Fitting a nanobody to a charged helical surface of a transposase

A helical surface that mixes glutamate, lysine and arginine with leucine and tyrosine poses an awkward chemical problem. A binder gains by covering the nonpolar side chains, but in doing so it strips water from their charged neighbours, which then need new partners. The target here, an ISLre2 family transposase from Eubacteriales, has such a surface.

Target sequence, possibly one domain of the protein: MINSIQHFQEQGVKNLTEIFSHYTDDLTKFAEMVYGVTKEVTKLGLSLIKEELESYDELLRKRQDLRKGWYIERRDETKLLTSLGEICYSRTYFHNKETGEYCYLLDRLMGLESHARIS

Starting nanobody (VHH): QVQLQESGGGLVQAGGSLRLSCAASGSGPPFPIMGWYRQAPGKQRELVAVIAGRAKIYADSVKGRFTISRDNAKNTVYLQMDSLRPEDTAVYYCNAIGPSSDNDEYWGQGTQVTVSS

Co-folded model of the target and the binder:
Amino acid sequence: MINSIQHFQEQGVKNLTEIFSHYTDDLTKFAEMVYGVTKEVTKLGLSLIKEELESYDELLRKRQDLRKGWYIERRDETKLLTSLGEICYSRTYFHNKETGEYCYLLDRLMGLESHARIS
Amino acid sequence: QVQLQESGGGLVQAGGSLRLSCAASGSGPPFPIMGWYRQAPGKQRELVAVIAGRAKIYADSVKGRFTISRDNAKNTVYLQMDSLRPEDTAVYYCNAIGPSSDNDEYWGQGTQVTVSS
Repeated sequence: MINSIQHFQEQGVKNLTEIFSHYTDDLTKFAEMVYGVTKEVTKLGLSLIKEELESYDELLRKRQDLRKGWYIERRDETKLLTSLGEICYSRTYFHNKETGEYCYLLDRLMGLESHARIS
Repeated sequence: QVQLQESGGGLVQAGGSLRLSCAASGSGPPFPIMGWYRQAPGKQRELVAVIAGRAKIYADSVKGRFTISRDNAKNTVYLQMDSLRPEDTAVYYCNAIGPSSDNDEYWGQGTQVTVSS
């Protein structure tokens, strides 16, 4: 099982080390160093946010006691625009057979409130 | 065969802390979902906390006082219980769910937590 932190420890740290090594060899590369650091940090941040969203969706899918009355209809890919950039993540569409309502329960849990109400 | 072994239960005074551990034995991949449930005498078993990757969900009665975590390398889940109250007295069960649609579910034998005062 690989998560965002483990990937950063294995690859991100290596990338940052190389970036600083090139900059230490030639201090006029300061701007290239700043760009490279920003890119690596941003990549980690987006990965962490995606992992957070998809972990809660997995929990909702697997634990029926957290979503009583709601049944899985499908899993959709969607996009979330953040200050760090765009995240593409999967979320599950549920159907409540008692009320007739459909909802992305992940969005409701996270307060992202773009779910459609169908009555 | 997979077995879940709880430890860390015991007697503690109100306001105290305990840390429960649950180690999964066996050669399979780590469980994607692990959690803690509890059952007090005369009551139904209830969810305390559940963890899947980074996702954590707590029962309302324990939010802010209990923390679920897991050790990526040791196939072990923990429950840190702080600010314990007499109503937290129960047998605490470790639970794990496998990765497949078979819903293979595993339970520990339970560990007693008793909060006095």

Residues are numbered sequentially along each chain, not by an antibody scheme, and CDR1, CDR2 and CDR3 are the nanobody's binding loops. Every structure and outcome below reflects a computational model's view of the interface, and none is a laboratory measurement. Each mutant is a nanobody made from the best design so far and compared with it.

1. I33M+P99D changes Ile33 in CDR1 and Pro99 in CDR3. Neither has contacts to describe, because the starting nanobody cannot be placed reliably on the target. The pair is predicted to boost binding greatly and is carried forward. Met33 rests against target Glu58, Leu59 and Lys62, while Asp99 grazes that lysine. A flexible nonpolar side chain and a negative charge near the lysine could both help, but their contributions are not separated here.

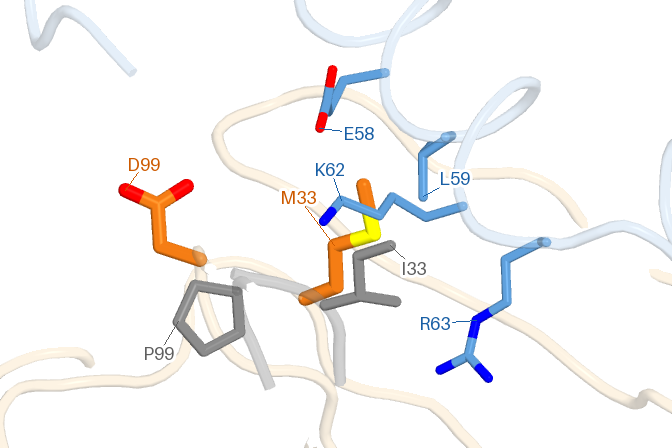
I33M+P99D beside target Glu58, Leu59, Lys62 and Arg63, with old side chains gray, new ones orange and target residues blue. These views use one predicted model apiece and draw its polar contacts as dashes; only those that persist from model to model count as bonds in the text.

2. A55Y+I57G alters CDR2, where Ala55 lies against target Ser55 and Tyr56, and Ile57 against target Tyr56, Leu59 and Leu66. The mutant is predicted to be severely damaging. No dependable binding mode remains. Glycine removes a side chain from a hydrophobic cluster and tyrosine may crowd the helix, so either could be responsible.

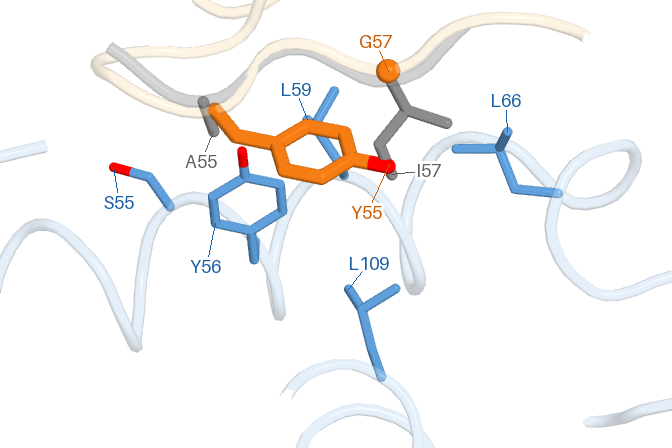
A55Y+I57G overlaid on the earlier pose, near target Ser55, Tyr56, Leu59 and Leu66.

3. R54F+I57V shortens Ile57 on that same cluster and replaces Arg54, which forms a salt bridge with target Glu52 and a hydrogen bond to the backbone of target Leu48. Predicted binding diminishes sharply, and the nanobody's placement becomes uncertain. Phenylalanine cannot reproduce arginine's polar bonds, though thinner packing by valine may also contribute.

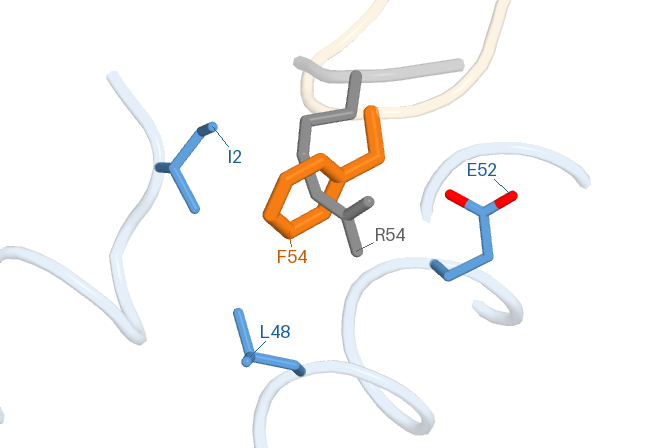
R54F with target Ile2, Leu48 and Glu52.

4. G53F+A55W puts aromatic rings in place of Gly53, which has no steady partner, and Ala55, which touches target Ser55 and Tyr56. This is predicted to be damaging. Phe53 meets target Ser55 and Glu58, while Trp55 spreads over target Glu52, Ser55, Tyr56, Leu59 and Met110 and hydrogen-bonds to the serine. However, nanobody Ala52 leaves target Leu59, and nanobody Arg54 and Lys56 lose their hydrogen bonds. The rings seem to gain contacts at the expense of the loop's existing fit.

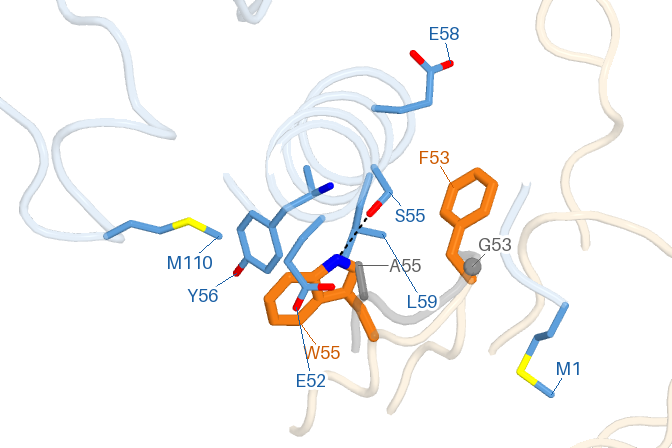
G53F+A55W among target Glu52, Ser55, Tyr56, Glu58, Leu59 and Met110.

5. D99N swaps an acid for its amide at Asp99, which only brushes target Lys62. The change is predicted to be highly damaging, leaving no reliable pose. So light a contact does not explain so large an effect. Since the shape hardly changes, longer-range attraction to the target's basic residues is a possible reason.

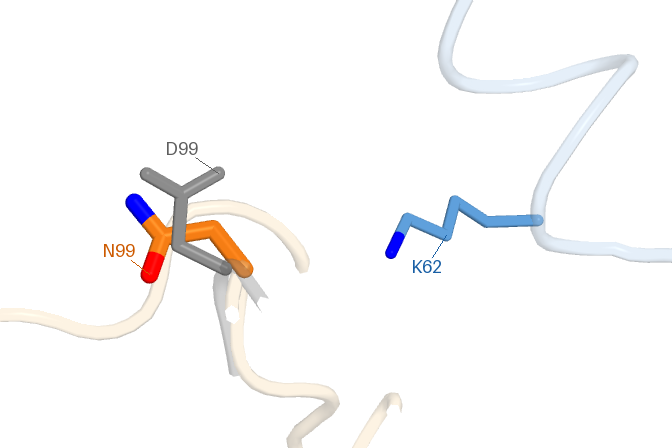
D99N superimposed on the earlier pose, beside target Lys62.

6. K56W replaces Lys56, whose backbone hydrogen-bonds to target Tyr56. It is predicted to diminish binding greatly, and the complex is no longer well defined. Tryptophan has the same backbone atoms to offer, so the bond alone gives no explanation. Its bulk may disturb the shape of CDR2.

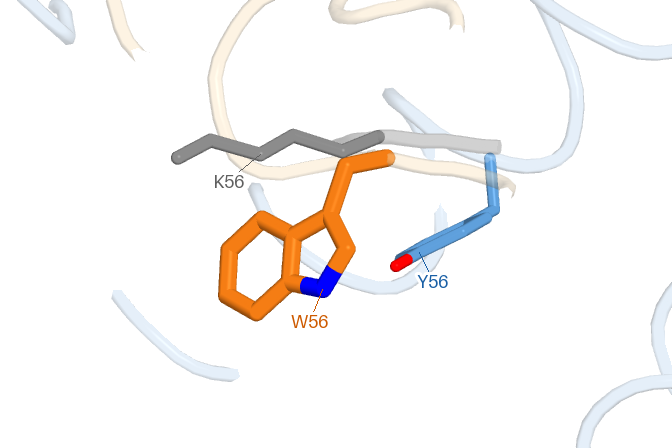
K56W next to target Tyr56.

7. G53L+D99T adds a side chain at Gly53, which lacks a lasting contact, and replaces Asp99 at the fringe of target Lys62. The prediction is strongly damaging, with no settled placement. Losing the charge at position 99 could suffice, as in mutant 5, so leucine's own effect is unknown.

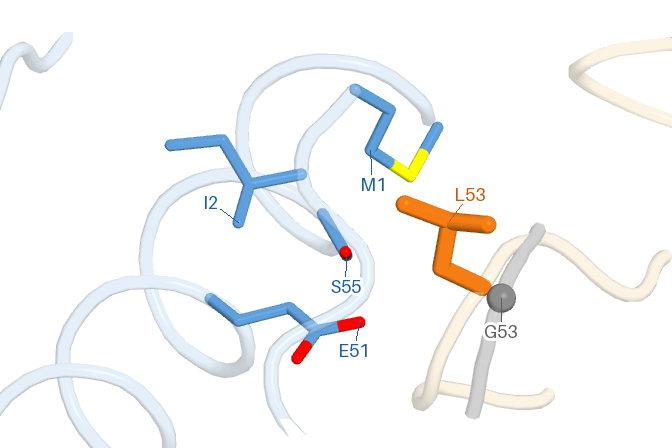
G53L overlaid on the earlier pose, near target Met1, Ile2, Glu51 and Ser55.

8. A52I enlarges Ala52, whose methyl group sits against target Leu59. Binding is predicted to diminish steeply, and no trustworthy pose emerges. Isoleucine is normally a good neighbour for leucine, but this space probably has too little room for a larger side chain.

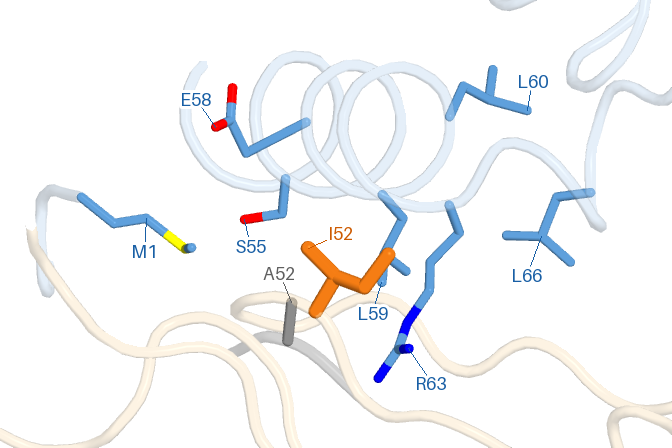
A52I laid onto the earlier pose, with target Ser55, Glu58, Leu59 and Arg63.

9. A55D+S101L changes Ala55, in contact with target Ser55 and Tyr56, and CDR3's Ser101, which just reaches target Lys62. Together they are predicted to be very damaging, and the nanobody loses its defined position. Burying a carboxylate where a methyl group sat, close to target Glu52, is a plausible cause, although the leucine cannot be cleared.

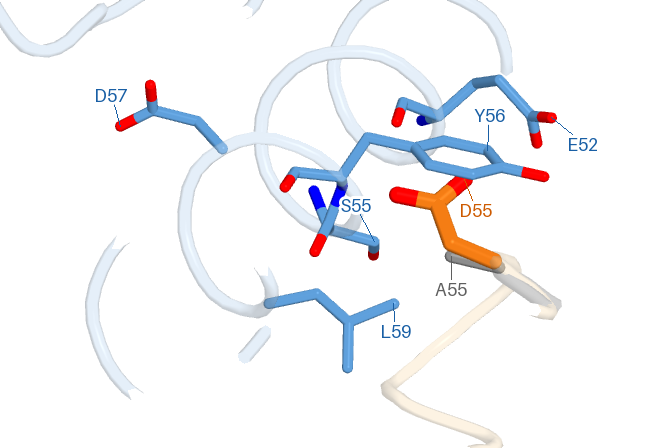
A55D superimposed on the earlier pose, near target Glu52, Ser55, Tyr56 and Asp57.

10. G53N gives a small polar side chain to Gly53, which makes no consistent contact. The mutation is predicted to be advantageous and joins I33M+P99D in the best design so far. Asn53 lies against target Glu51 and hydrogen-bonds to it. A short, neutral donor apparently has the reach to engage this carboxylate without crowding the loop.

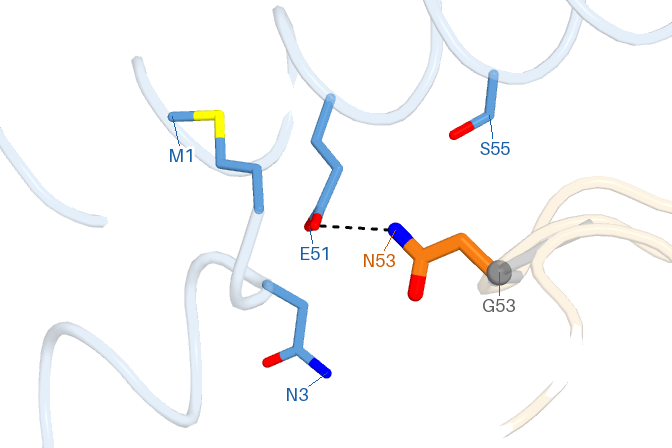
G53N with target Met1, Asn3, Glu51 and Ser55.

11. M33V+N103D revisits Met33, which covers target Glu58, Leu59 and Lys62, and changes CDR3's Asn103, which leans on that lysine. The pair is predicted to boost binding, and both mutations are kept. Val33 retains methionine's partners and adds target Arg63, while Asp103 forms a salt bridge with target Lys62. Target Arg63 also gains packing from nanobody Tyr37 and a salt bridge from nanobody Glu105. Closer fit and better charge pairing may both contribute, apparently outweighing a new like-charge approach between nanobody Asp99 and target Glu58.

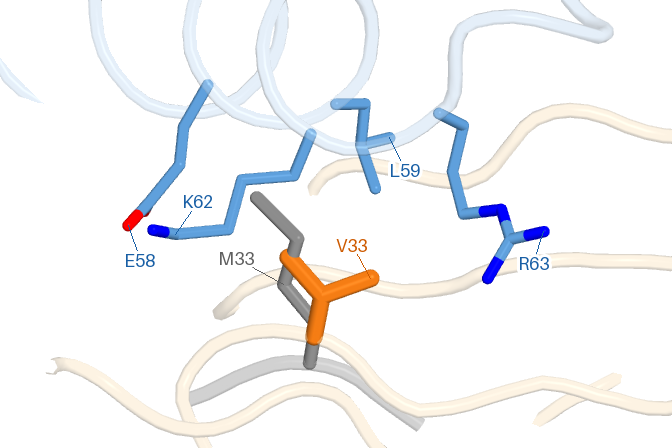
M33V against target Glu58, Leu59, Lys62 and Arg63.

12. K56W+I97E replaces Lys56, bonded through its backbone to target Tyr56, and CDR3's Ile97, which lies along target Lys62 and Arg63. The combination is predicted to be severely damaging and yields no credible pose. Glutamate might seem suited to these basic neighbours, but it cannot be judged here, since K56W alone had a similar effect.

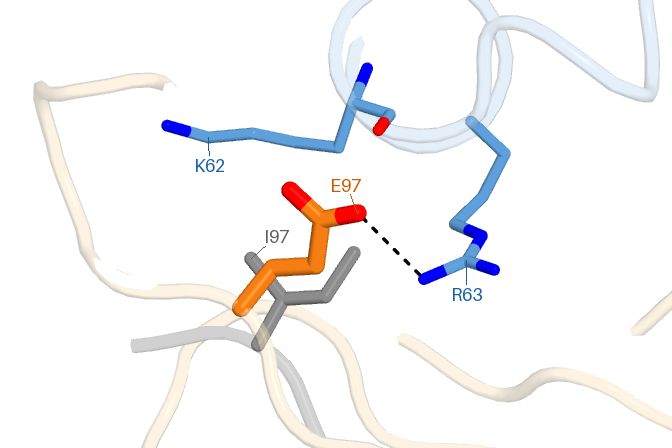
I97E beside target Lys62 and Arg63.

13. N53D+G98I changes Asn53, the hydrogen-bond partner of target Glu51, and Gly98, which skims target Lys62. Predicted binding diminishes. Asp53 puts a negative charge next to the target glutamate, and Ile98 finds no steady partner, although nanobody Ala55 gains contact with target Leu59. Trading a hydrogen bond for repulsion is the likeliest cost, with a possible share from losing glycine's flexibility.

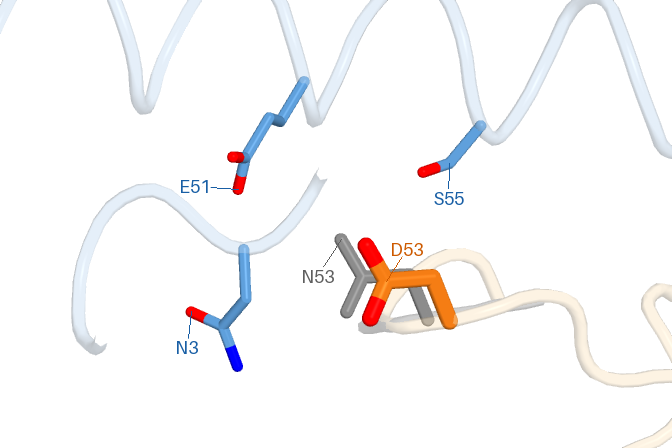
N53D near target Asn3, Glu51 and Ser55.

14. A52M+I97Q lengthens Ala52, which touches target Leu59, and puts a polar group in place of Ile97, beside target Lys62 and Arg63. The mutant is predicted to be damaging. Met52 reaches target Ser55, Glu58 and Leu59, and Gln97 keeps its packing while hydrogen-bonding to target Arg63 and the backbone of target Lys62. Yet nanobody Val33 loses target Arg63, and nanobody Asn53 loses its bond to target Glu51. As in mutant 4, local gains seem to displace useful contacts elsewhere.

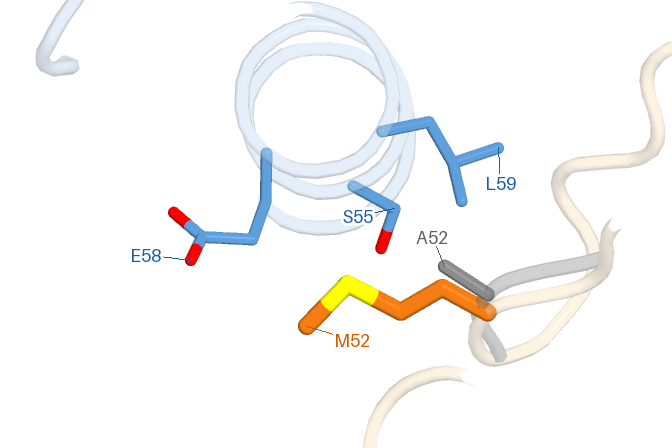
A52M with target Ser55, Glu58 and Leu59.

15. N53Q adds a methylene group to Asn53, whose amide bonds to target Glu51. It is predicted to diminish binding. Gln53 merely grazes target Ser55, and nanobody Arg54 loses its salt bridge with target Glu51 and its bond to target Leu48. The backbones of nanobody Arg54 and Ala55 now bond to target Ser55, and packing shifts around target Lys62 and Arg63. With the amide unchanged, side-chain length is the probable issue.

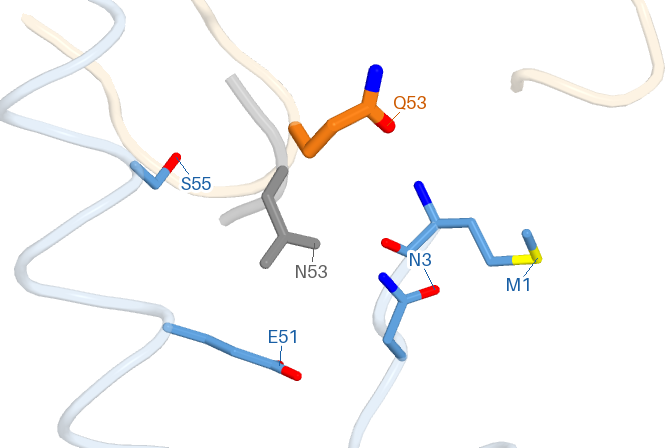
N53Q among target Met1, Asn3, Glu51 and Ser55.

16. K56T+D104S replaces Lys56, with its backbone bond to target Tyr56, and Asp104, which has no regular target contact. These mutations are predicted to be tolerated, but bring no clear gain and are not kept. Thr56 preserves the bond and Ser104 remains unengaged, suggesting that neither original side chain is essential. Nanobody Arg54 loses its bond to target Leu48 at little apparent cost.

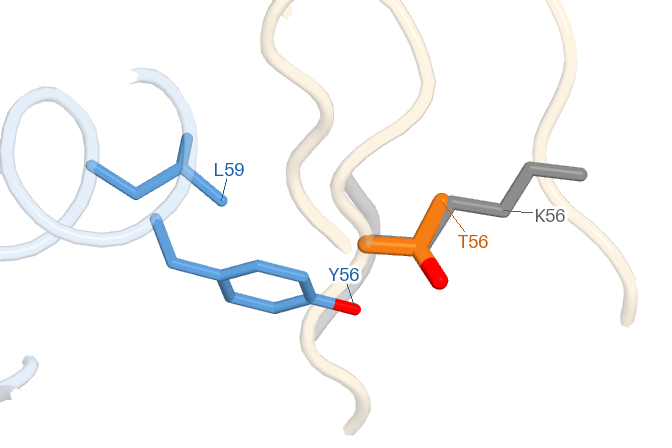
K56T beside target Tyr56 and Leu59.

17. I51L+N53Q changes Ile51, in marginal contact with target Leu59, along with Asn53, bonded to target Glu51. The result is predicted to be damaging. Leu51 stays marginal, while Gln53 rests on target Met1 instead of bonding to the glutamate, and nanobody Arg54 again rearranges its contacts. Given mutant 15, glutamine could account for the decline by itself.

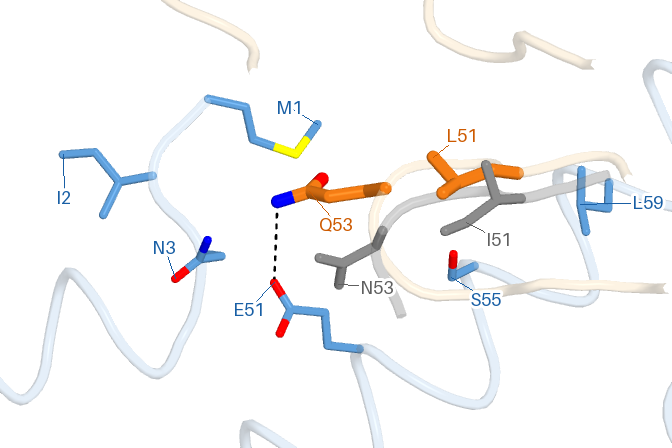
I51L+N53Q with target Met1, Glu51, Ser55 and Leu59.

18. P29S+K56P removes CDR1's Pro29, which has no stable contact, and introduces proline at Lys56, whose backbone bonds to target Tyr56. Predicted binding is essentially unchanged, and the pair is not adopted. Ser29 gains no partner and Pro56 keeps the bond, although nanobody Val50 loses its packing against target Arg63 and nanobody Arg54 its bond to target Leu48. Proline has no backbone NH, so position 56 presumably bonds through its carbonyl.

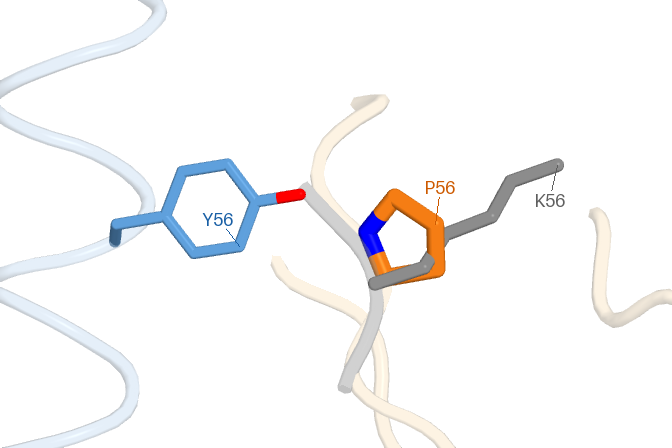
K56P next to target Tyr56.

The best design overall is mutant 11, which carries I33V+G53N+P99D+N103D relative to the start. It is predicted to bind far better than the starting nanobody, with moderate confidence in the modelled interface.

Its sequence: QVQLQESGGGLVQAGGSLRLSCAASGSGPPFPVMGWYRQAPGKQRELVAVIANRAKIYADSVKGRFTISRDNAKNTVYLQMDSLRPEDTAVYYCNAIGDSSDDDEYWGQGTQVTVSS

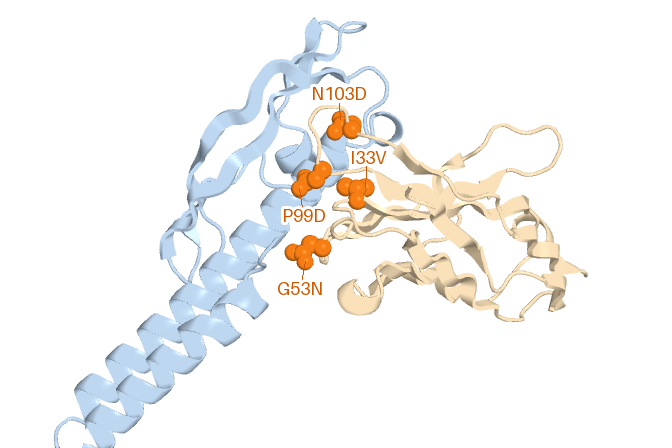
The whole complex, with the target pale blue, the nanobody pale orange and the side chains of I33V+G53N+P99D+N103D as orange spheres.

The predictions favor a binder with a compact nonpolar centre and matched polar groups on either side. Nanobody Val33, Val50, Ala52 and Ile57 surround target Leu59, Ala55 and Ile57 cover target Tyr56, and framework Leu47 meets target Leu66. Small side chains appear best at nanobody positions 52 and 55, although position 55 was only changed alongside other mutations.

On the acidic side, the predictions favor a short neutral donor, Asn53, facing target Glu51, with Arg54 pairing with target Glu51 and Glu52. On the basic side they favor an acidic CDR3: Asp103 for target Lys62, Glu105 for target Arg63, and Asp99 despite its nearness to target Glu58. Nanobody Ile97 lies against both basic side chains, Asn95 hydrogen-bonds to target Arg63, and framework Tyr37 bonds to target Arg63 and Asp65. Nanobody position 56 works through its backbone and accepts lysine, threonine or proline.

The changes to avoid, by these predictions, are tryptophan at nanobody position 56, extra bulk at 52, a longer amide or probably an acid at 53, and loss of the charge at 99. Larger side chains that add contacts while displacing established ones are also disfavored.